# Nanobody replacements against a ribosome hibernation promoting factor

The target is ribosome hibernation promoting factor from Gammaproteobacteria.

Target sequence: MQITITDDGIKVTDALKQYILDKFKRLERITHKTTTIHITLSLENLDQVAKALVHTHGTEFYASAENESLYPAIDTLIDRIEQQINKHKQKIKEKRHDRSEKYGPEESKEL

Starting nanobody, numbered sequentially rather than by an antibody scheme: QVQLVESGGSLVQPGGSLRLSCAASGRTSSIYIVGWFRQAPGKEREFVAAIPDGINKPNYADSAKGRFTLSRDNTKNTVYLQMNSLKPDDTAVYYCAANAQGVILRDDDSYDYWGQGTQVTVSS

Structure prediction before any mutation:
């Protein structure tokens, strides 16, 4: 998993960087080793904004979150990315189940 | 609420060019991605291109690479799709779509807001 952090108008301390890295580590269970993550942190008006583009499972996931404080924005961002990855994995699982149900093991046994 | 309006669809000859526009209005500060999809008669809606806000990584379907270009004018809350070297197979209704929180870029089911569409016809 490769993570890149870009900022625009926000000071990225070592503590903030470590927080982001530790929180995004949660995604390792549902992603590939070759997963890439691009994170942008910015100040837009009075809101702290966090954005992520994640490439994994042969597709791209994008989310954005904003809050008056950066740590809650990052927490929300990660939850949104995780939800989209799980939704995608569930959609693929349901597609396989539908195929198996139509041509399942009972067909191969019966005749 | 967010409203999306596409424009620029027209009849063109093969090899021609068009520029489509997707103008957003309403609570546009909550839009973080704009995507383009198209649907030809009798076919499923398919991904064309998308551009995430704040991350300069436009994403194109294979059928669009090298011929179509996304650009954005944030001062007008408008995304443009420049279509060059148009082919009859590009004939479709083109829709812009947006999400407020998060998307699977190539999956139309993940987008919350949709325009009414603009017709592009490529014919001799």
């Amino acid at each position: 998993m490769q993570i890149t952090i870009t900022d625009d108008g926000i000071k990225v301390t070592d503590a903030l960087k470590q927080y982001i890295l530790d929180k995004f580590k949660r995604l390792e269970r549902i992603t590939h080793k070759t997963t890439t993550i691009h994170i942008t942190l910015s100040l837009e008006n009075l809101d702290q904004v966090a954005k992520a583009l994640v490439h994994t499972h042969g597709t791209e996931f994008y989310a954005s979150a904003e809050n008056e404080s950066l740590y809650p924005a990052i927490d929300t961002l990660i939850d949104r990315i995780e939800q989209q990855i799980n939704k995608h994995k569930q959609k693929i699982k349901e597609k396989r189940h539908d195929r198996s149900e139509k041509y399942g093991p009972e067909e191969s046994k019966e005749l | 609420q967010v409203q999306l309006v596409e424009s620029g669809g027209s009849l063109v000859q093969p090899g021609g060019s068009l520029r489509l526009s997707c103008a957003a209005s309403g609570r546009t500060s909550s839009i973080y991605i704009v995507g383009w999809f198209r649907q030809a008669p009798g076919k499923e809606r398919e991904f064309v291109a998308a551009i995430p806000d704040g991350i300069n990584k436009p994403n194109y379907a294979d059928s669009a690479k090298g011929r179509f270009t996304l650009s954005r004018d944030n001062t007008k809350n408008t995304v443009y799709l420049q279509m060059n070297s148009l082919k009859p197979d590009d004939t479709a209704v083109y829709y812009c779509a947006a999400n407020a929180q998060g998307v699977i870029l190539r999956d139309d089911d993940s987008y919350d807001y949709w325009g009414q569409g603009t017709q592009v016809t490529v014919s001799s």

Every structure here is computed, and each effect on binding is inferred from how the modelled interface scores, not measured.

## N59→A/Q101→L/L105→F

This candidate is a far poorer predicted binder than the starting design, our initial template. In the template, CDR3 residues Q101 and L105 form backbone hydrogen bonds with target strand residues S64 and E60, respectively. Both bonds disappear, along with their respective contacts to target R80 and F61. In CDR2, A59 still meets target E60 as the asparagine does. Disrupted strand pairing is a plausible cause, though no single replacement can be blamed.

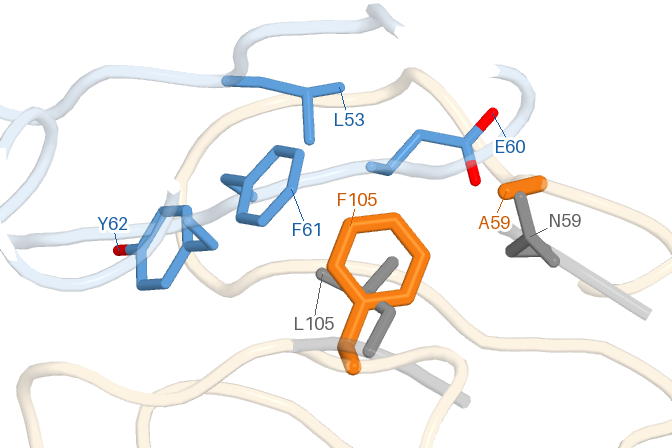
Binder L105→F and N59→A near target L53, E60, F61 and Y62, with old side chains gray, new ones orange and target residues blue. Each close-up shows one of several predicted models, with close polar atoms joined by dashes; the text goes by what most predictions agree on, which may be fewer bonds.

## I55→D

The replacement is predicted to be deleterious. Isoleucine at this CDR2 position rests against target K51, A52, L53 and Y62, whereas aspartate finds no lasting partner, even with a lysine nearby. Binder D53 and G54 also lose their backbone hydrogen bonds to the target, and new CDR3 contacts do not compensate. The patch seems to favor a hydrophobic side chain over a charge that is costly to strip of water.

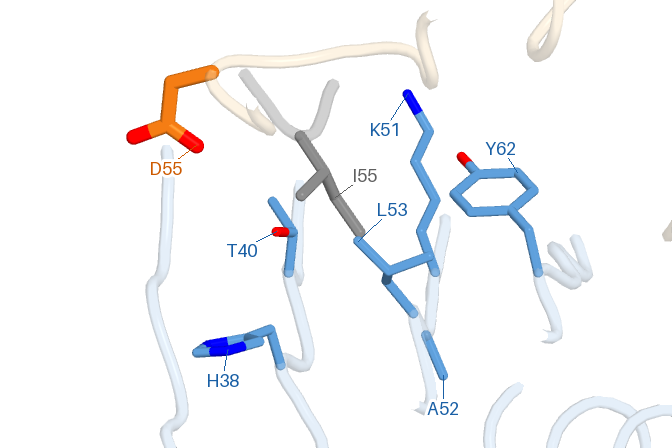
Binder I55→D beside target H38, T40, K51, A52, L53 and Y62.

## Y32→W/V103→H/I104→S

By the score, this combination is far inferior. In CDR1, W32 stays against target Y62 and S64 but lacks the tyrosine's hydrogen bonds to Y62 and E66. In CDR3, H103 only grazes the surface, giving up valine's backbone pairing with target Y62, and S104 keeps target F61 but loses H88. Binder Q101 also lets go of S64 and R80, so the damage is spread too widely to assign.

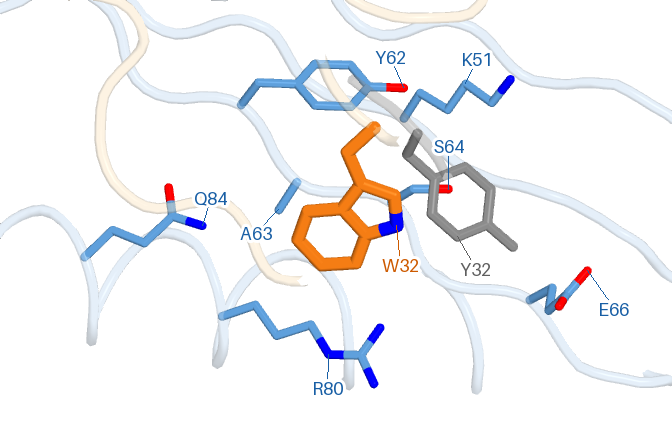
Binder Y32→W with target K51, Y62, A63, S64, E66, R80 and Q84.

## S110→R

This lone CDR3 replacement is predicted to be strongly deleterious. The serine only brushes Q84 on the target's helix, yet with arginine the nanobody cannot be placed reliably. That helix carries R80, K87 and K91, so a long, positive side chain may be repelled or crowded, although there are no dependable new contacts to check this against.

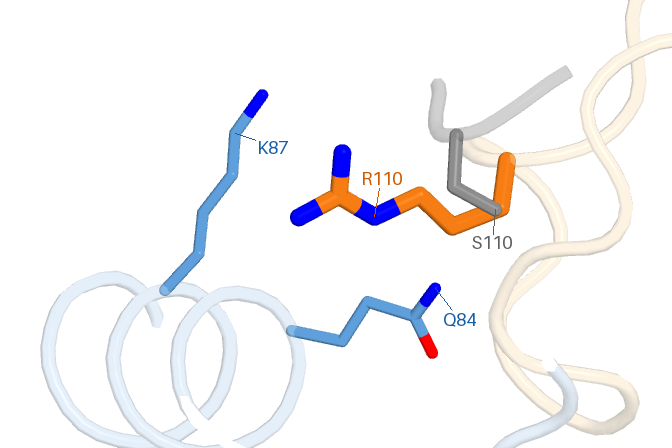
Binder S110→R near target Q84 and K87.

## D53→S/S110→R

The pair is also far inferior to the template by the score, and yields no trustworthy complex. Binder D53 in CDR2 normally makes a salt bridge with target K51, which neutral serine cannot supply. Since S110→R is so damaging by itself, however, this candidate says little about position 53.

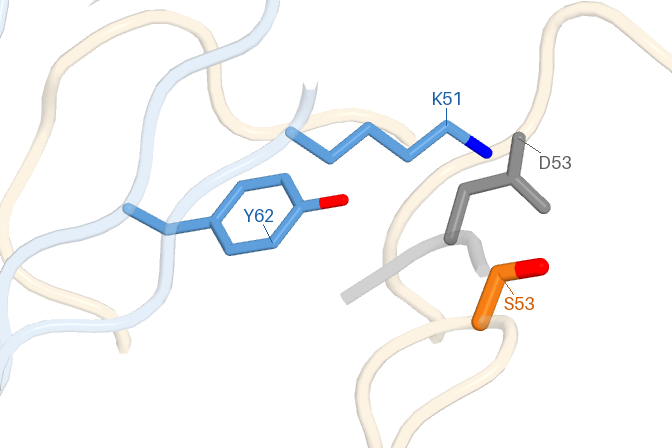
Binder D53→S next to target K51 and Y62.

## P52→A/D53→Y

Changing these CDR2 neighbors gives a much poorer predicted binder, with no settled binding mode. The template's P52 lies against target L53 and Y62, while its D53 pairs with K51 and makes a backbone hydrogen bond to Y62. Alanine relaxes proline's constraint on the loop, and tyrosine trades a charge for a bulky ring. Either could be responsible.

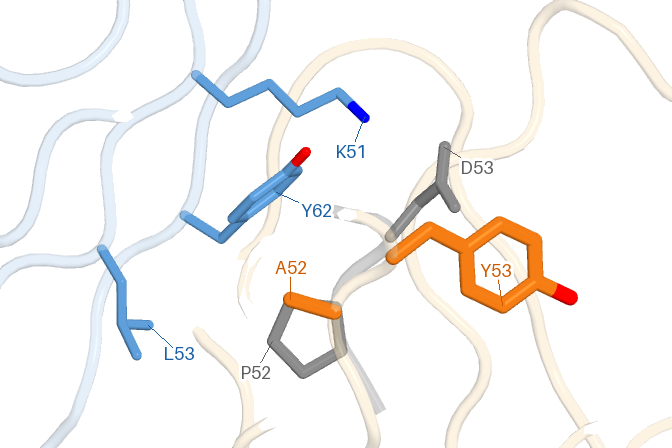
Binder P52→A and D53→Y alongside target K51, L53 and Y62.

## D53→W/Q101→N/L105→S

Together these replacements are predicted to be highly deleterious, and the binder's position becomes uncertain. Tryptophan cannot form the salt bridge to target K51, and asparagine has less reach than glutamine toward target R80. Serine offers little of the nonpolar surface that L105 sets against target L53, E60, F61 and Y62. Their separate costs are unknown.

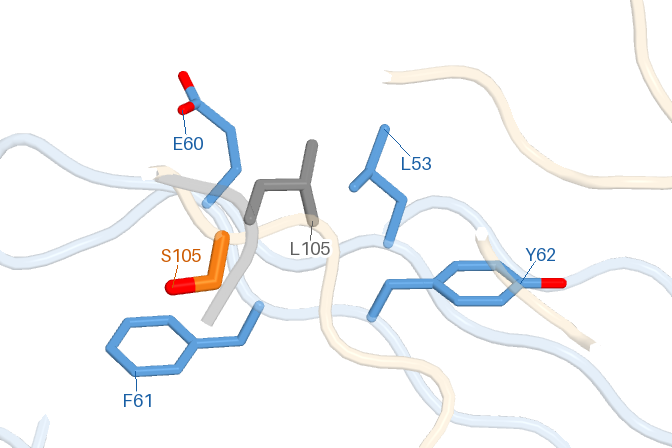
Binder L105→S, with the variant overlaid on the template's pose, near target L53, E60, F61 and Y62.

## G102→Y/I104→S/R106→K

This CDR3 candidate is far inferior by the score and has no convincing docked arrangement. Binder G102 just skims target Y62, A63 and Q84, where a tyrosine might not fit. Serine removes much of the side chain that I104 presents to target F61 and H88. Lysine keeps the charge of R106, but may not reproduce the geometry of its salt bridge to target E60. All of these remain untested guesses.

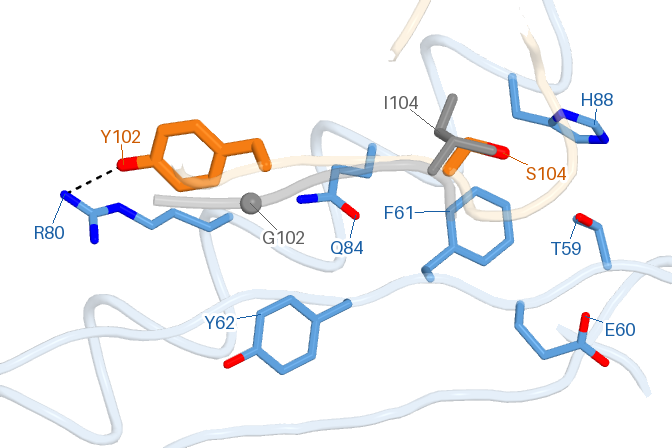
Binder G102→Y and I104→S among target T59, E60, F61, Y62, R80, Q84 and H88.

## V103→L/L105→S

Predicted binding is much poorer here too, and the model cannot settle on an orientation. In the template, V103 and L105 pair through their backbones with target Y62 and E60, extending the target's sheet. Side-chain replacements leave those backbone groups available, but extra bulk at 103 or lost hydrophobic contact at 105 could keep them from lining up.

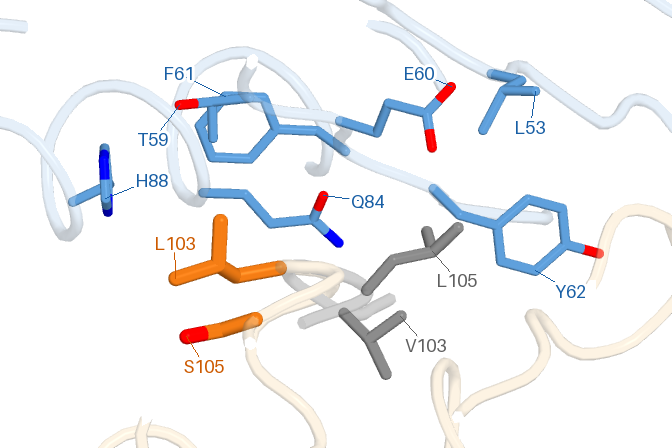
Binder V103→L and L105→S with target L53, T59, E60, F61, Y62, Q84 and H88.

## I55→A/G102→K

The score puts this candidate far below the template, with no reliable placement on the target. Alanine shrinks the group covering target K51, A52, L53 and Y62. Lysine adds bulk and positive charge where binder G102 approaches Q84 on the basic helix. Both are plausible liabilities, and the pair cannot tell them apart.

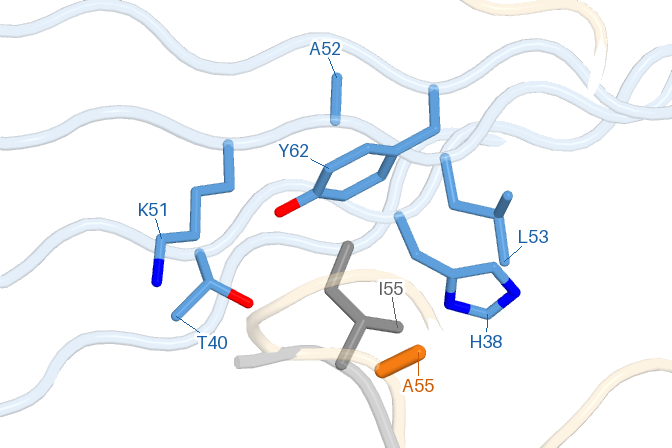
Binder I55→A, with the variant superimposed on the template's pose, beside target H38, T40, K51, A52, L53 and Y62.

## L105→R

Arginine here is predicted to be severely deleterious, leaving the complex poorly defined. A salt bridge to target E60 might look tempting, but the leucine also nestles against target L53, F61 and Y62, and binder R106 already pairs with that glutamate. Together with the phenylalanine and serine candidates, this isolated replacement suggests that the site suits a medium-sized aliphatic side chain.

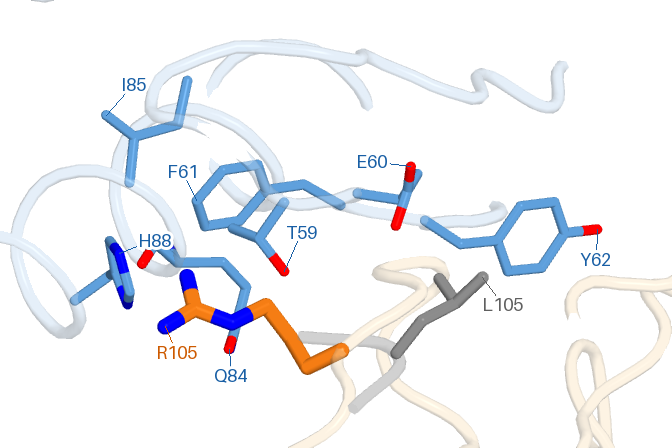
Binder L105→R, with the variant set onto the template's pose, near target T59, E60, F61, Y62, Q84, I85 and H88.

## I104→V

This replacement is predicted to be neutral, so the template keeps its isoleucine. Valine, shorter by one carbon, retains the contact with target F61 but no longer reaches H88. That suggests the H88 contact is dispensable as long as a branched hydrophobic group still meets F61.

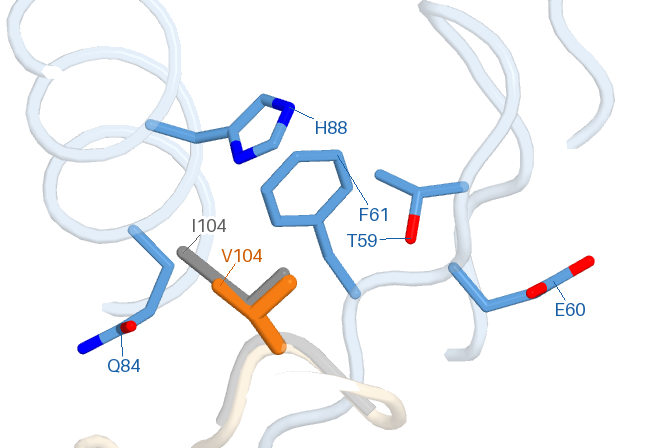
Binder I104→V with target T59, E60, F61, Q84 and H88.

## G54→P

Proline makes this a poorer predicted binder. The CDR2 glycine has a backbone hydrogen bond to target T40, whereas proline makes only glancing contact with K51. Binder Y32 and D53 also lose their backbone bonds to target Y62, and Y32 its bond to E66. Proline has no amide hydrogen and restricts backbone angles, so it probably distorts the loop and unsettles the surrounding contacts.

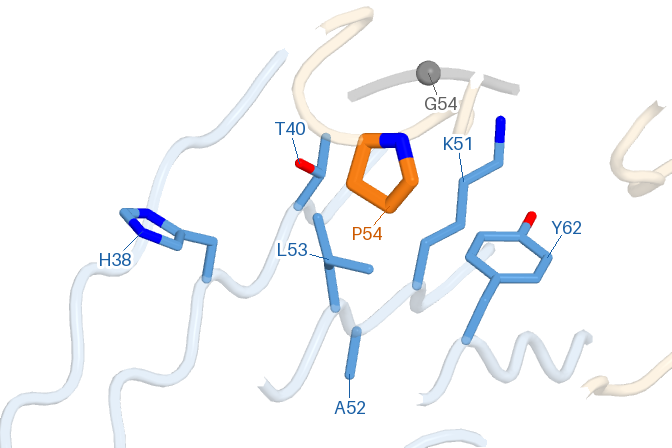
Binder G54→P near target H38, T40, K51, A52, L53 and Y62.

## Y32→T

This candidate is superior by the score and becomes the new template. Threonine preserves the backbone hydrogen bond to target Y62 and still sits against Y62 and S64, while giving up tyrosine's contact with K51 and hydrogen bond to E66. A smaller side chain may let CDR1 seat more comfortably, but the contacts alone do not explain the gain.

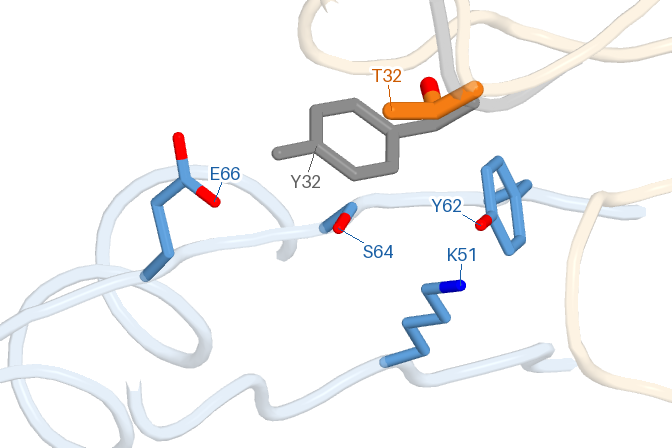
Binder Y32→T beside target K51, Y62, S64 and E66.

## I31→W/V103→A

The pair is predicted to be beneficial, and both replacements join T32 in the template. Neither isoleucine nor tryptophan at CDR1 position 31 has a persistent target contact. A103 keeps valine's backbone pairing with target Y62, while binder T32 loses its own backbone bond to that residue. Alanine evidently suffices for the pairing, but the source of the improvement is unclear.

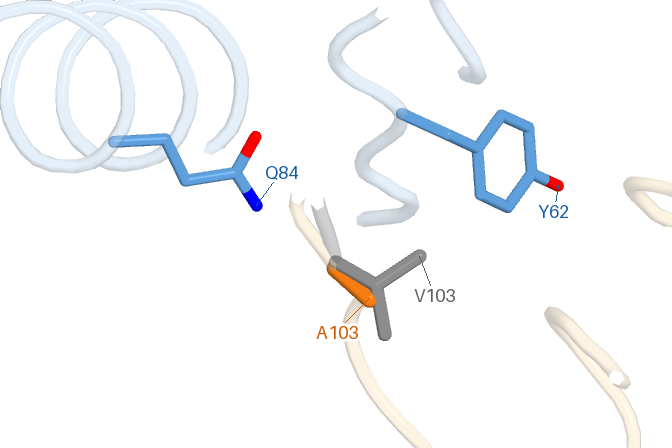
Binder V103→A near target Y62 and Q84.

## K57→R

The score is essentially unchanged, and the template retains lysine. Both residues at this CDR2 position lean against target H38 and L53 without forming a salt bridge. Their long side chains seem to serve equally well, with arginine's guanidinium group finding no additional partner.

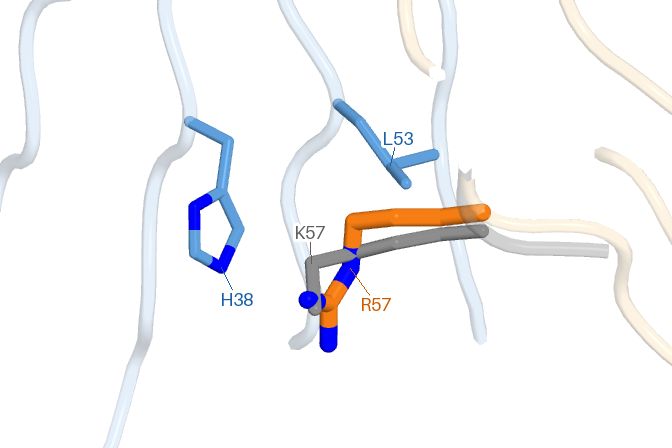
Binder K57→R against target H38 and L53.

## T32→D/I55→L/N59→T

This is a better predicted binder, and the template takes on all three replacements. Where T32 just rests on target S64, D32 hydrogen-bonds to both S64 and Y62 and lies against the latter, as suits a short polar acceptor. L55 keeps target K51 and Y62 but exchanges A52 and L53 for T40. Binder T59 touches target E60, without the hydrogen bond that N59 makes in the preceding template.

Nearby, binder D53 switches its backbone bond from target Y62 to K51, and binder P52 and L105 lose contact with target L53. The gain belongs to this rearrangement as a whole, since no replacement is isolated.

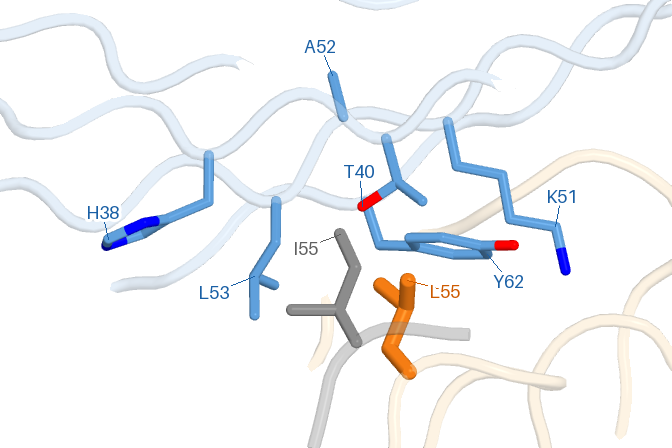
Binder I55→L among target H38, T40, K51, A52, L53 and Y62.

## I33→F/L55→I

These replacements are predicted to be strongly deleterious and are not kept. In CDR1, F33 contacts target Y62 just as isoleucine does. I55 leaves target T40 for H38, A52 and L53, and binder P52, D53 and L105 recover their earlier contacts. Meanwhile, binder D32, D53 and Q101 lose hydrogen bonds to target Y62, K51 and S64, respectively. Earlier templates accommodate I55, so crowding by phenylalanine is a reasonable suspicion, though the reversion may matter in this new setting.

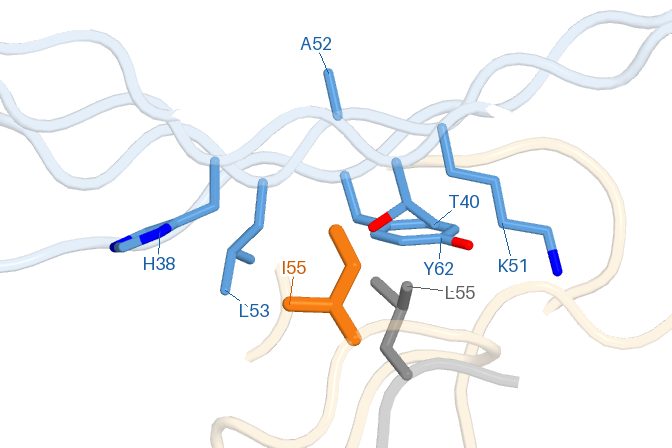
Binder L55→I beside target H38, T40, K51, A52, L53 and Y62.

## The final design

The best design overall carries I31→W/Y32→D/I55→L/N59→T/V103→A. It is far superior to the start by the score, and its interface is predicted with confidence.

Final sequence: QVQLVESGGSLVQPGGSLRLSCAASGRTSSWDIVGWFRQAPGKEREFVAAIPDGLNKPTYADSAKGRFTLSRDNTKNTVYLQMNSLKPDDTAVYYCAANAQGAILRDDDSYDYWGQGTQVTVSS

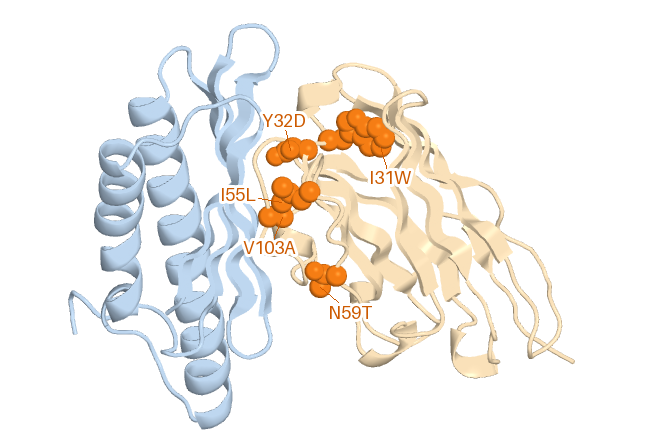
The whole final complex, with the target pale blue, the binder pale orange and the side chains that differ from the start as orange spheres.

## What this target wants from a binder

The predictions favor a CDR3 that pairs with the target's exposed strand, joining the backbones of binder Q101, A103 and L105 to target S64, Y62 and E60. Leucine is the preferred side chain at 105, and alanine or valine fits at 103. Position 104 accepts isoleucine or valine against target F61.

Target Y62 is the hub, also surrounded by binder D32, I33, P52 and L55. The favored designs have a small polar residue at 32, isoleucine at 33, an aliphatic residue at 55 and glycine at 54. Lysine and arginine are interchangeable at 57.

Around this core, the best designs retain complementary charges: binder D53 with target K51, R106 with E60, and D107 and D109 with K91. Binder Q101 adds a hydrogen bond to target R80. None of these residues is replaced alone, so their individual worth is uncertain.

The clearest things to avoid, on these predictions, are arginine at binder 105 or 110, aspartate at 55 and proline at 54. Larger side chains at 33, 102 and 103 also deserve caution, although that evidence comes only from combined replacements.